The target was the ferrous iron transporter FeoA-like domain-containing protein from Oerskovia.

Target sequence: MNLAEVPPGTHVVLTSARAGARLTPTSDVRLRELGLRPGAGVTVALRTPFGGRVVLVGRRRIALDAATVRRFETAP

Starting nanobody (VHH) sequence: QVQLVESGGGLVQVGGSLRLSCVVSGSTIDGKFMGWYRQAPGKRREMVADIDFDGFTYYAGSVKGRFTISRDNAKKTSYLQMNNVKPEDTGVYYCRLSYYRSYWGQGTQVTVSS

A model of the two together, with the target as the first chain:
Amino acid sequence: MNLAEVPPGTHVVLTSARAGARLTPTSDVRLRELGLRPGAGVTVALRTPFGGRVVLVGRRRIALDAATVRRFETAP
Amino acid sequence: QVQLVESGGGLVQVGGSLRLSCVVSGSTIDGKFMGWYRQAPGKRREMVADIDFDGFTYYAGSVKGRFTISRDNAKKTSYLQMNNVKPEDTGVYYCRLSYYRSYWGQGTQVTVSS
């Protein structure tokens, strides 16, 4: 299941990340640099307006929009 | 046990409309993530539309403006209204329920004919 399917307060492990739209490969590099890569532990902390999420990765809080959270596959 | 049963698939003309239903048994659907996915021959299963814990709806770019996801929590049912269908909409449509784990239906075939 992807990050949008993860209930708030739940910890999961990223299993894969699909590349963004081909027009934004820099965004994919930036997300990996922030720690959003396969094998990373992620906690869904908050929901944001318009279907976004705030996630905790290591010591960072990262705001992800509705499209981006659907690109990250997860496992418990 | 939780079960999802899709219905409403079949043959539809290009430009036509079709409504898919997914009935859930063994669980409520209130406050749970639900989605519709499809798989065309030779392709990966892809998200079509989903509705999240807050009722926010999200659509794949290829169906936005043509398809509408909705739910009726009292009937434990999710709907996918498919309007102005195109040949690329042909495939098996799967209902999904997610709450700490994922549940899938068996799928219903949609075939768009010219």

All structures and binding changes here were computed, not measured, and reflect a model's judgment of each variant's interface.

The first variant, F33A/Y58V, had a much lower predicted affinity than the starting design, which remained the parent sequence. In the parent, the binder's Phe33 in CDR1 lay against target Ala4 and Glu5, while its Tyr58 in CDR2 rested on the helical target residues Ala66, Ala67 and Arg70. The variant could not be placed on the target with confidence, so its contacts were unknown. Alanine and valine are much smaller than the aromatic residues they replaced and probably left both patches poorly covered, although the cost could not be divided between them.

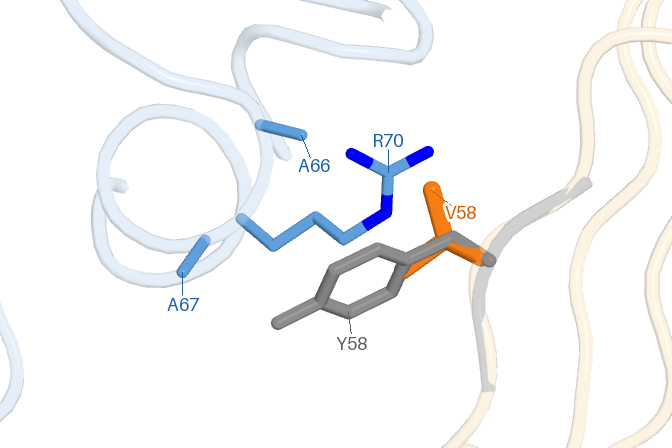
Y58V is shown with the variant laid onto the parent's pose, the old side chain in gray, the new one in orange and target Ala66, Ala67 and Arg70 in blue. Here and below, any dashes link polar atoms that lie close in one sampled model; a bond that most other predictions lack is treated as absent in the text.

F33L/F56L was computed to be strongly unfavorable. Along with Phe33, it replaced the binder's Phe56, a CDR2 residue that had packed against Phe50 and Gly51 of the target. No reliable binding mode emerged. Leucine kept both positions hydrophobic, which suggested that hydrophobicity alone was not enough at one or both. A flat ring can lie closely over a glycine and meet a neighboring phenylalanine in a way that a branched side chain may not reproduce.

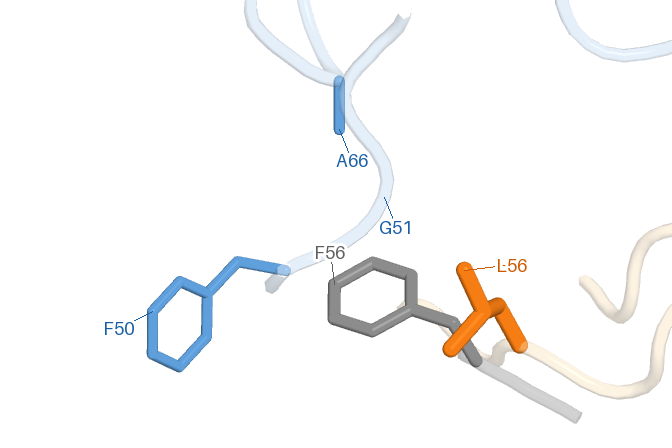
F56L is shown beside target Phe50, Gly51 and Ala66.

Predicted affinity also fell steeply with F33S/F56Q. The same two binder rings gave way to polar side chains, and the model found no convincing arrangement of the complex. Target Ala4, Phe50 and Gly51 have no side-chain groups for ordinary hydrogen bonds, so serine and glutamine would probably gain little there in return for shedding their water.

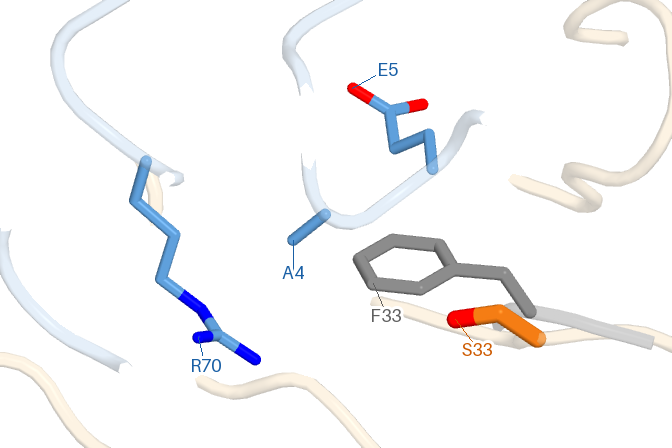
F33S is overlaid on the parent's pose near target Ala4, Glu5 and Arg70.

The variant F33S/F53Y was likewise computed to be highly unfavorable. In the parent sequence, Phe53 of CDR2 lay along target Glu5, Val6, Pro7 and Pro8. Tyrosine preserved that ring and added a hydroxyl, while serine removed the ring at binder position 33. The variant's placement was too uncertain to read contacts from. Losing Phe33 was the larger chemical change, but a cost from the added hydroxyl could not be excluded.

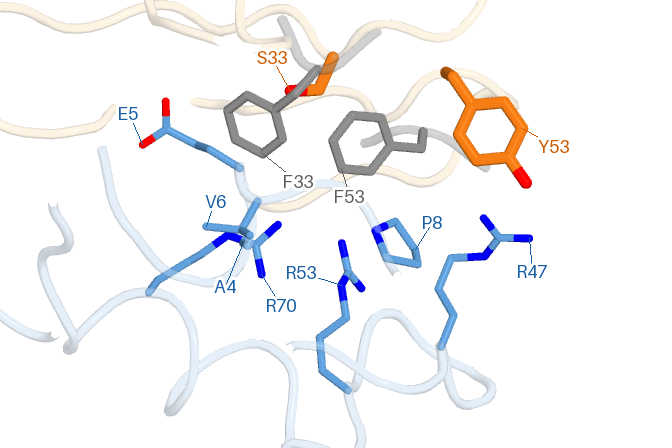
F53Y and F33S are superimposed on the parent's pose among target Ala4, Glu5, Val6, Pro8, Arg47, Arg53 and Arg70.

With F33D/F56Y, predicted affinity was far below that of the parent sequence, and again there was no trustworthy pose. Had the original geometry held, the binder's Asp33 would have brought a negative charge close to target Glu5, plausibly adding repulsion to the loss of packing. Tyrosine at binder position 56 retained a ring for target Phe50 and Gly51, but its own effect could not be judged in this pairing.

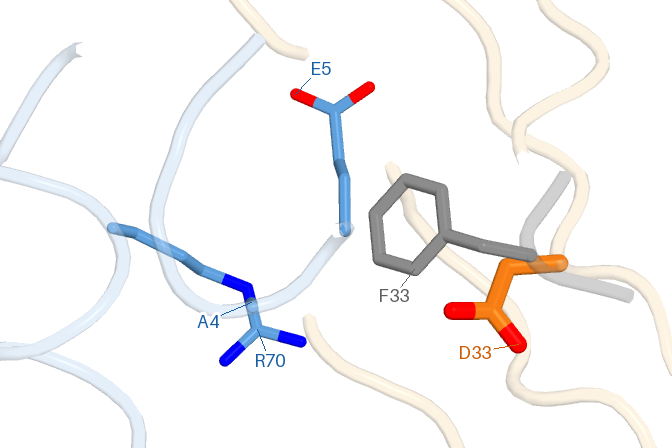
F33D is laid onto the parent's pose beside target Ala4, Glu5 and Arg70.

F33L/F53L gave another large drop in predicted affinity. The two binder phenylalanines had together covered the target from Ala4 to Pro8, both touching Glu5, and with leucines in their place the binding mode was unresolved. Small, polar, acidic and aliphatic replacements for Phe33 had now all appeared in unfavorable variants. That pattern pointed to a need for the ring, though each had come with a second substitution.

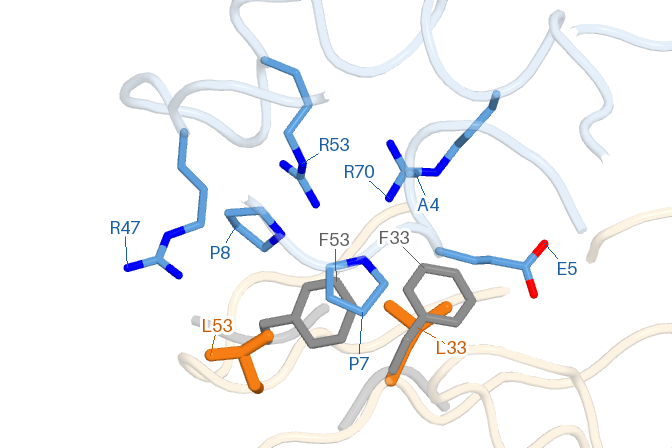
F53L and F33L are overlaid on the parent's pose with target Ala4, Glu5, Pro7, Pro8, Arg47, Arg53 and Arg70.

The single substitution F53M was computed to be very unfavorable. Exchanging this one binder side chain was enough to leave the complex without a dependable pose. Methionine is hydrophobic and fairly close to phenylalanine in size, but it is flexible and has no flat face to set against target Pro7 and Pro8. It may have demanded similar room without offering a comparable fit.

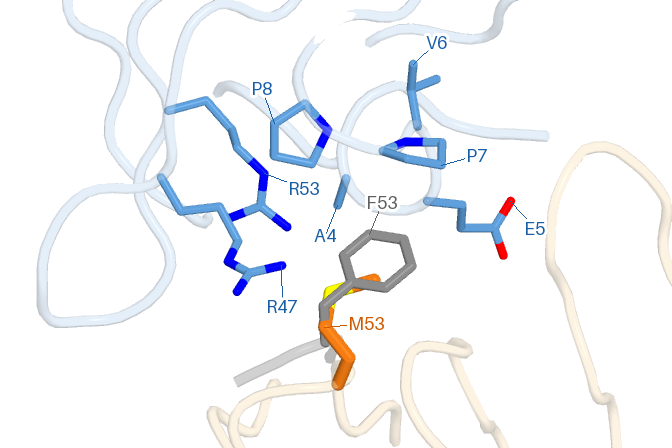
F53M is shown with target Ala4 through Pro8, Arg47 and Arg53.

R96F, in CDR3, sharply lowered predicted affinity. The binder's Arg96 had formed a salt bridge with target Glu5, which also accepted a hydrogen bond from the binder's Ser98. The model could not settle on a placement for the variant. Phenylalanine supplies bulk but neither charge nor a hydrogen bond donor, so a likely explanation was that a glutamate enclosed by the binder needed a positive partner.

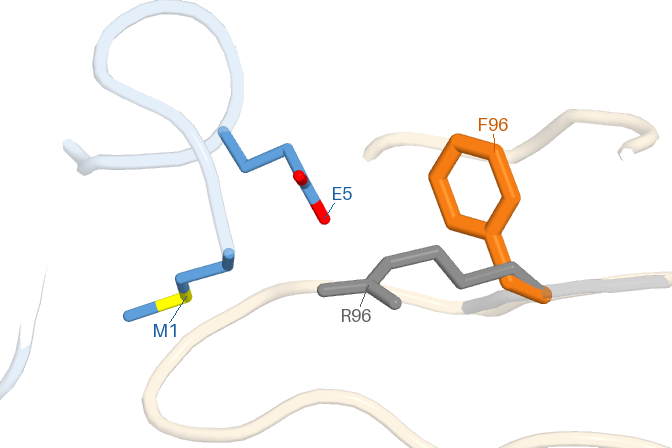
R96F is superimposed on the parent's pose next to target Met1 and Glu5.

For D54R/R96I, the computed effect was again strongly unfavorable. Asp54 in the binder's CDR2 had packed against target Arg47 and formed a salt bridge with it, so an arginine there would face a like charge. Isoleucine at binder position 96 also removed the charge that had paired with target Glu5. No credible pose was obtained, and either substitution could have been responsible.

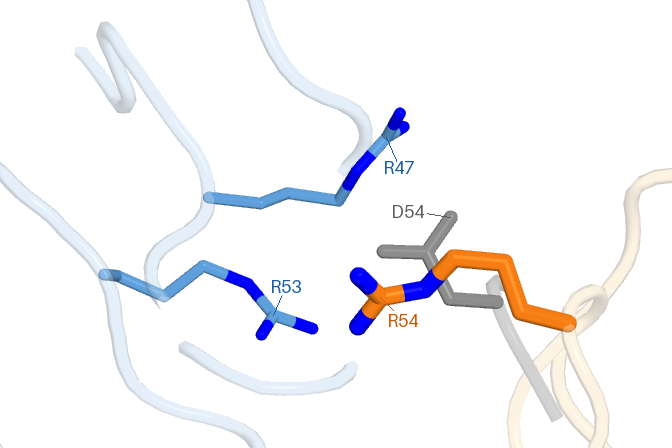
D54R is laid onto the parent's pose near target Arg47 and Arg53.

D50N/D52Q had a much lower predicted affinity as well. In the parent's CDR2, Asp50 formed a salt bridge with target Arg70, and Asp52 formed one with target Arg53. The replacement amides could still make hydrogen bonds but carried no charge, and glutamine also added length. The variant's position on the target was uncertain. The result suggested that at least one of these arginines needed a well-placed carboxylate opposite it.

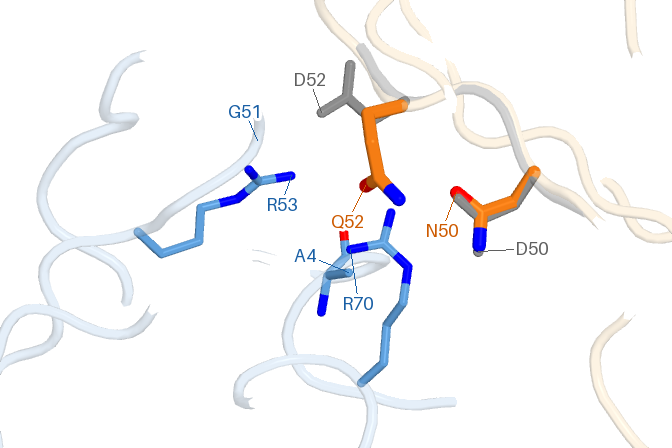
D52Q and D50N are overlaid on the parent's pose with target Ala4, Gly51, Arg53 and Arg70.

Y100F was computed to be highly unfavorable, leaving the starting design as the parent sequence. Tyr100 in the binder's CDR3 had leaned on target Pro7, and the substitution removed only its hydroxyl, yet the variant could not be positioned reliably. The contacts did not explain this, since the hydroxyl had no identified hydrogen bond to the target.

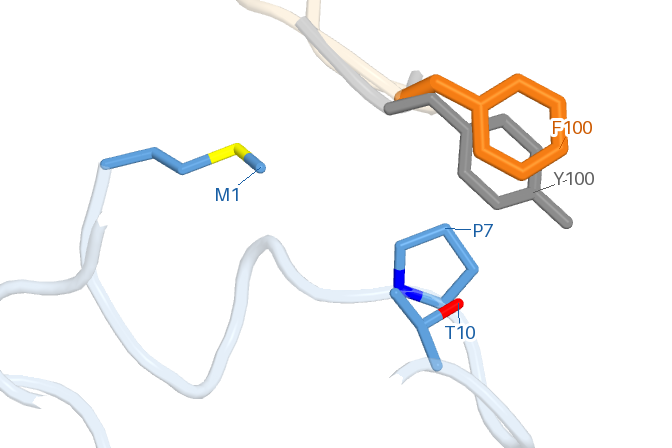
Y100F is superimposed on the parent's pose beside target Met1, Pro7 and Thr10.

R96K/Y100R had a higher predicted affinity and became the parent sequence. The binder's Lys96 preserved the salt bridge with target Glu5 and also packed against that residue. Its Arg100 gave up the tyrosine's contact with target Pro7 and only grazed Met1 and Thr10. Set beside the phenylalanine and isoleucine variants, this supported a need for positive charge at position 96, where lysine may have fitted more closely than arginine. Neither substitution was tested alone, so neither could be credited with the gain. The variant did show that an aromatic ring at position 100 was dispensable in this setting.

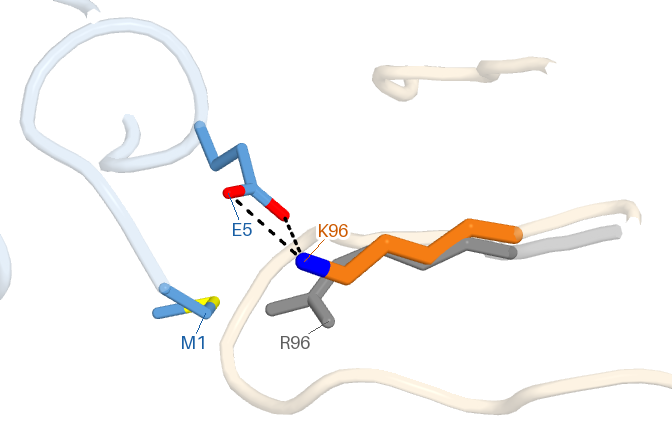
R96K is shown beside target Met1 and Glu5.

F53V, added to R96K/Y100R, was computed to be strongly favorable and was carried forward into the parent sequence. Whereas the binder's Phe53 had lain along target Glu5 through Pro8, Val53 packed against target Arg47. Elsewhere, the binder's Phe56 gained a contact with target Ala66. The short, branched valine may have let CDR2 settle differently against the target, which the longer methionine, leucine and tyrosine might not have allowed. That comparison was imperfect, because those residues had been tried with the original CDR3, and leucine and tyrosine only alongside a substitution of Phe33. Even so, a ring with broad contacts had turned out to be replaceable by a smaller side chain.

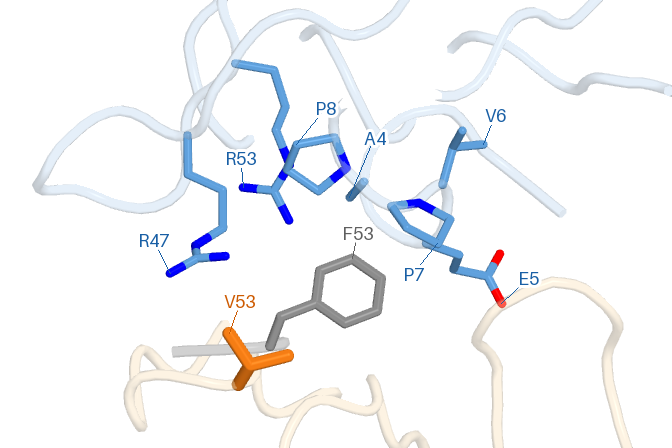
F53V is shown among target Ala4 through Pro8, Arg47 and Arg53.

Y58F left predicted affinity essentially unchanged, and the parent sequence kept its tyrosine. The binder's Phe58 rested on target Ala66, Ala67 and Arg70, just as Tyr58 had. The ring therefore seemed to provide the useful packing on this helix, with little contribution from the hydroxyl. This was consistent with the earlier unfavorable variant containing Y58V, although that one had also lost Phe33.

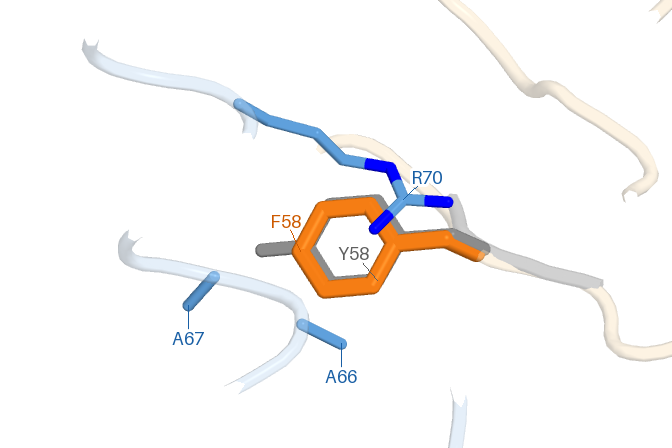
Y58F is shown against target Ala66, Ala67 and Arg70.

With F33A/Y99G, predicted affinity was far lower, and neither substitution was kept. In the current parent, Tyr99 of CDR3 packed against target Pro7, which the binder's Phe53 and Tyr100 had covered in the starting design. The variant removed this ring together with the one over target Ala4 and Glu5, and it yielded no dependable pose. Lost packing was a plausible cause, and glycine may also have loosened CDR3, but the two substitutions could not be separated.

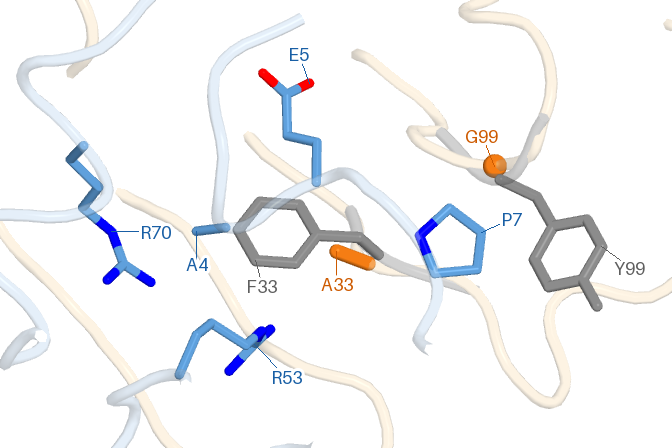
F33A and Y99G are laid onto the parent's pose with target Ala4, Glu5, Pro7, Arg53 and Arg70.

S98N was computed to be very unfavorable and was not carried forward. Ser98 in the binder's CDR3 had packed against target Glu5 and made a hydrogen bond to it. Asn98 still touched that residue, with a hydrogen bond to its backbone, and the binder's Tyr37 gained a hydrogen bond to Glu5 as well. However, binder Phe56 lost its contact with target Ala66, and binder Tyr99 lost its contact with target Pro7. The larger side chain may have shifted the nanobody enough to disturb packing in both CDR2 and CDR3, at a cost that the new hydrogen bond did not repay.

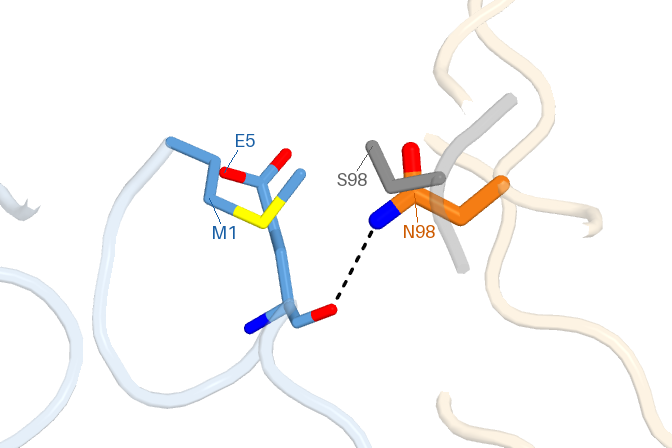
S98N is shown next to target Met1 and Glu5.

The best design overall was F53V/R96K/Y100R, with a confidently modelled interface and a predicted affinity far higher than that of the starting nanobody.

Final sequence: QVQLVESGGGLVQVGGSLRLSCVVSGSTIDGKFMGWYRQAPGKRREMVADIDVDGFTYYAGSVKGRFTISRDNAKKTSYLQMNNVKPEDTGVYYCKLSYRRSYWGQGTQVTVSS

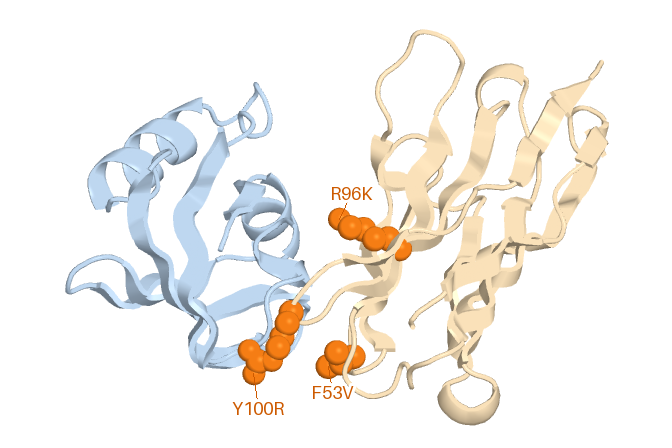
The whole final complex is shown with the target in pale blue, the binder in pale orange and the side chains changed by F53V/R96K/Y100R as orange spheres.

Taken together, the predictions favored a binder that matched this target's charges. Target Glu5 was best served by a positive side chain at binder position 96, lysine in the best design, and by a small hydrogen-bonding serine at position 98. In CDR2, the acidic Asp50 and Asp52 paired with target Arg70 and Arg53, respectively.

Around these polar contacts, the predictions favored aromatic packing, with binder Phe33 on target Ala4 and Glu5, binder Phe56 on target Phe50, Gly51 and Ala66, and binder Tyr99 on target Pro7. Either tyrosine or phenylalanine at position 58 suited target Ala66, Ala67 and Arg70. The case for keeping each of these rings rested on double substitutions, so it was less direct than the case for a compact valine at position 53, against target Arg47. Arg100 was not among the final design's main contacts, and its contribution remained unclear.

The predictions argued against removing the positive charge at position 96, neutralizing the Asp50 and Asp52 pair, enlarging Ser98 to asparagine, or trading the rings at positions 33, 56, 58 and 99 for nonaromatic residues. F53M and Y100F were each computed to be strongly unfavorable in the starting design, so even conservative substitutions could not be assumed safe.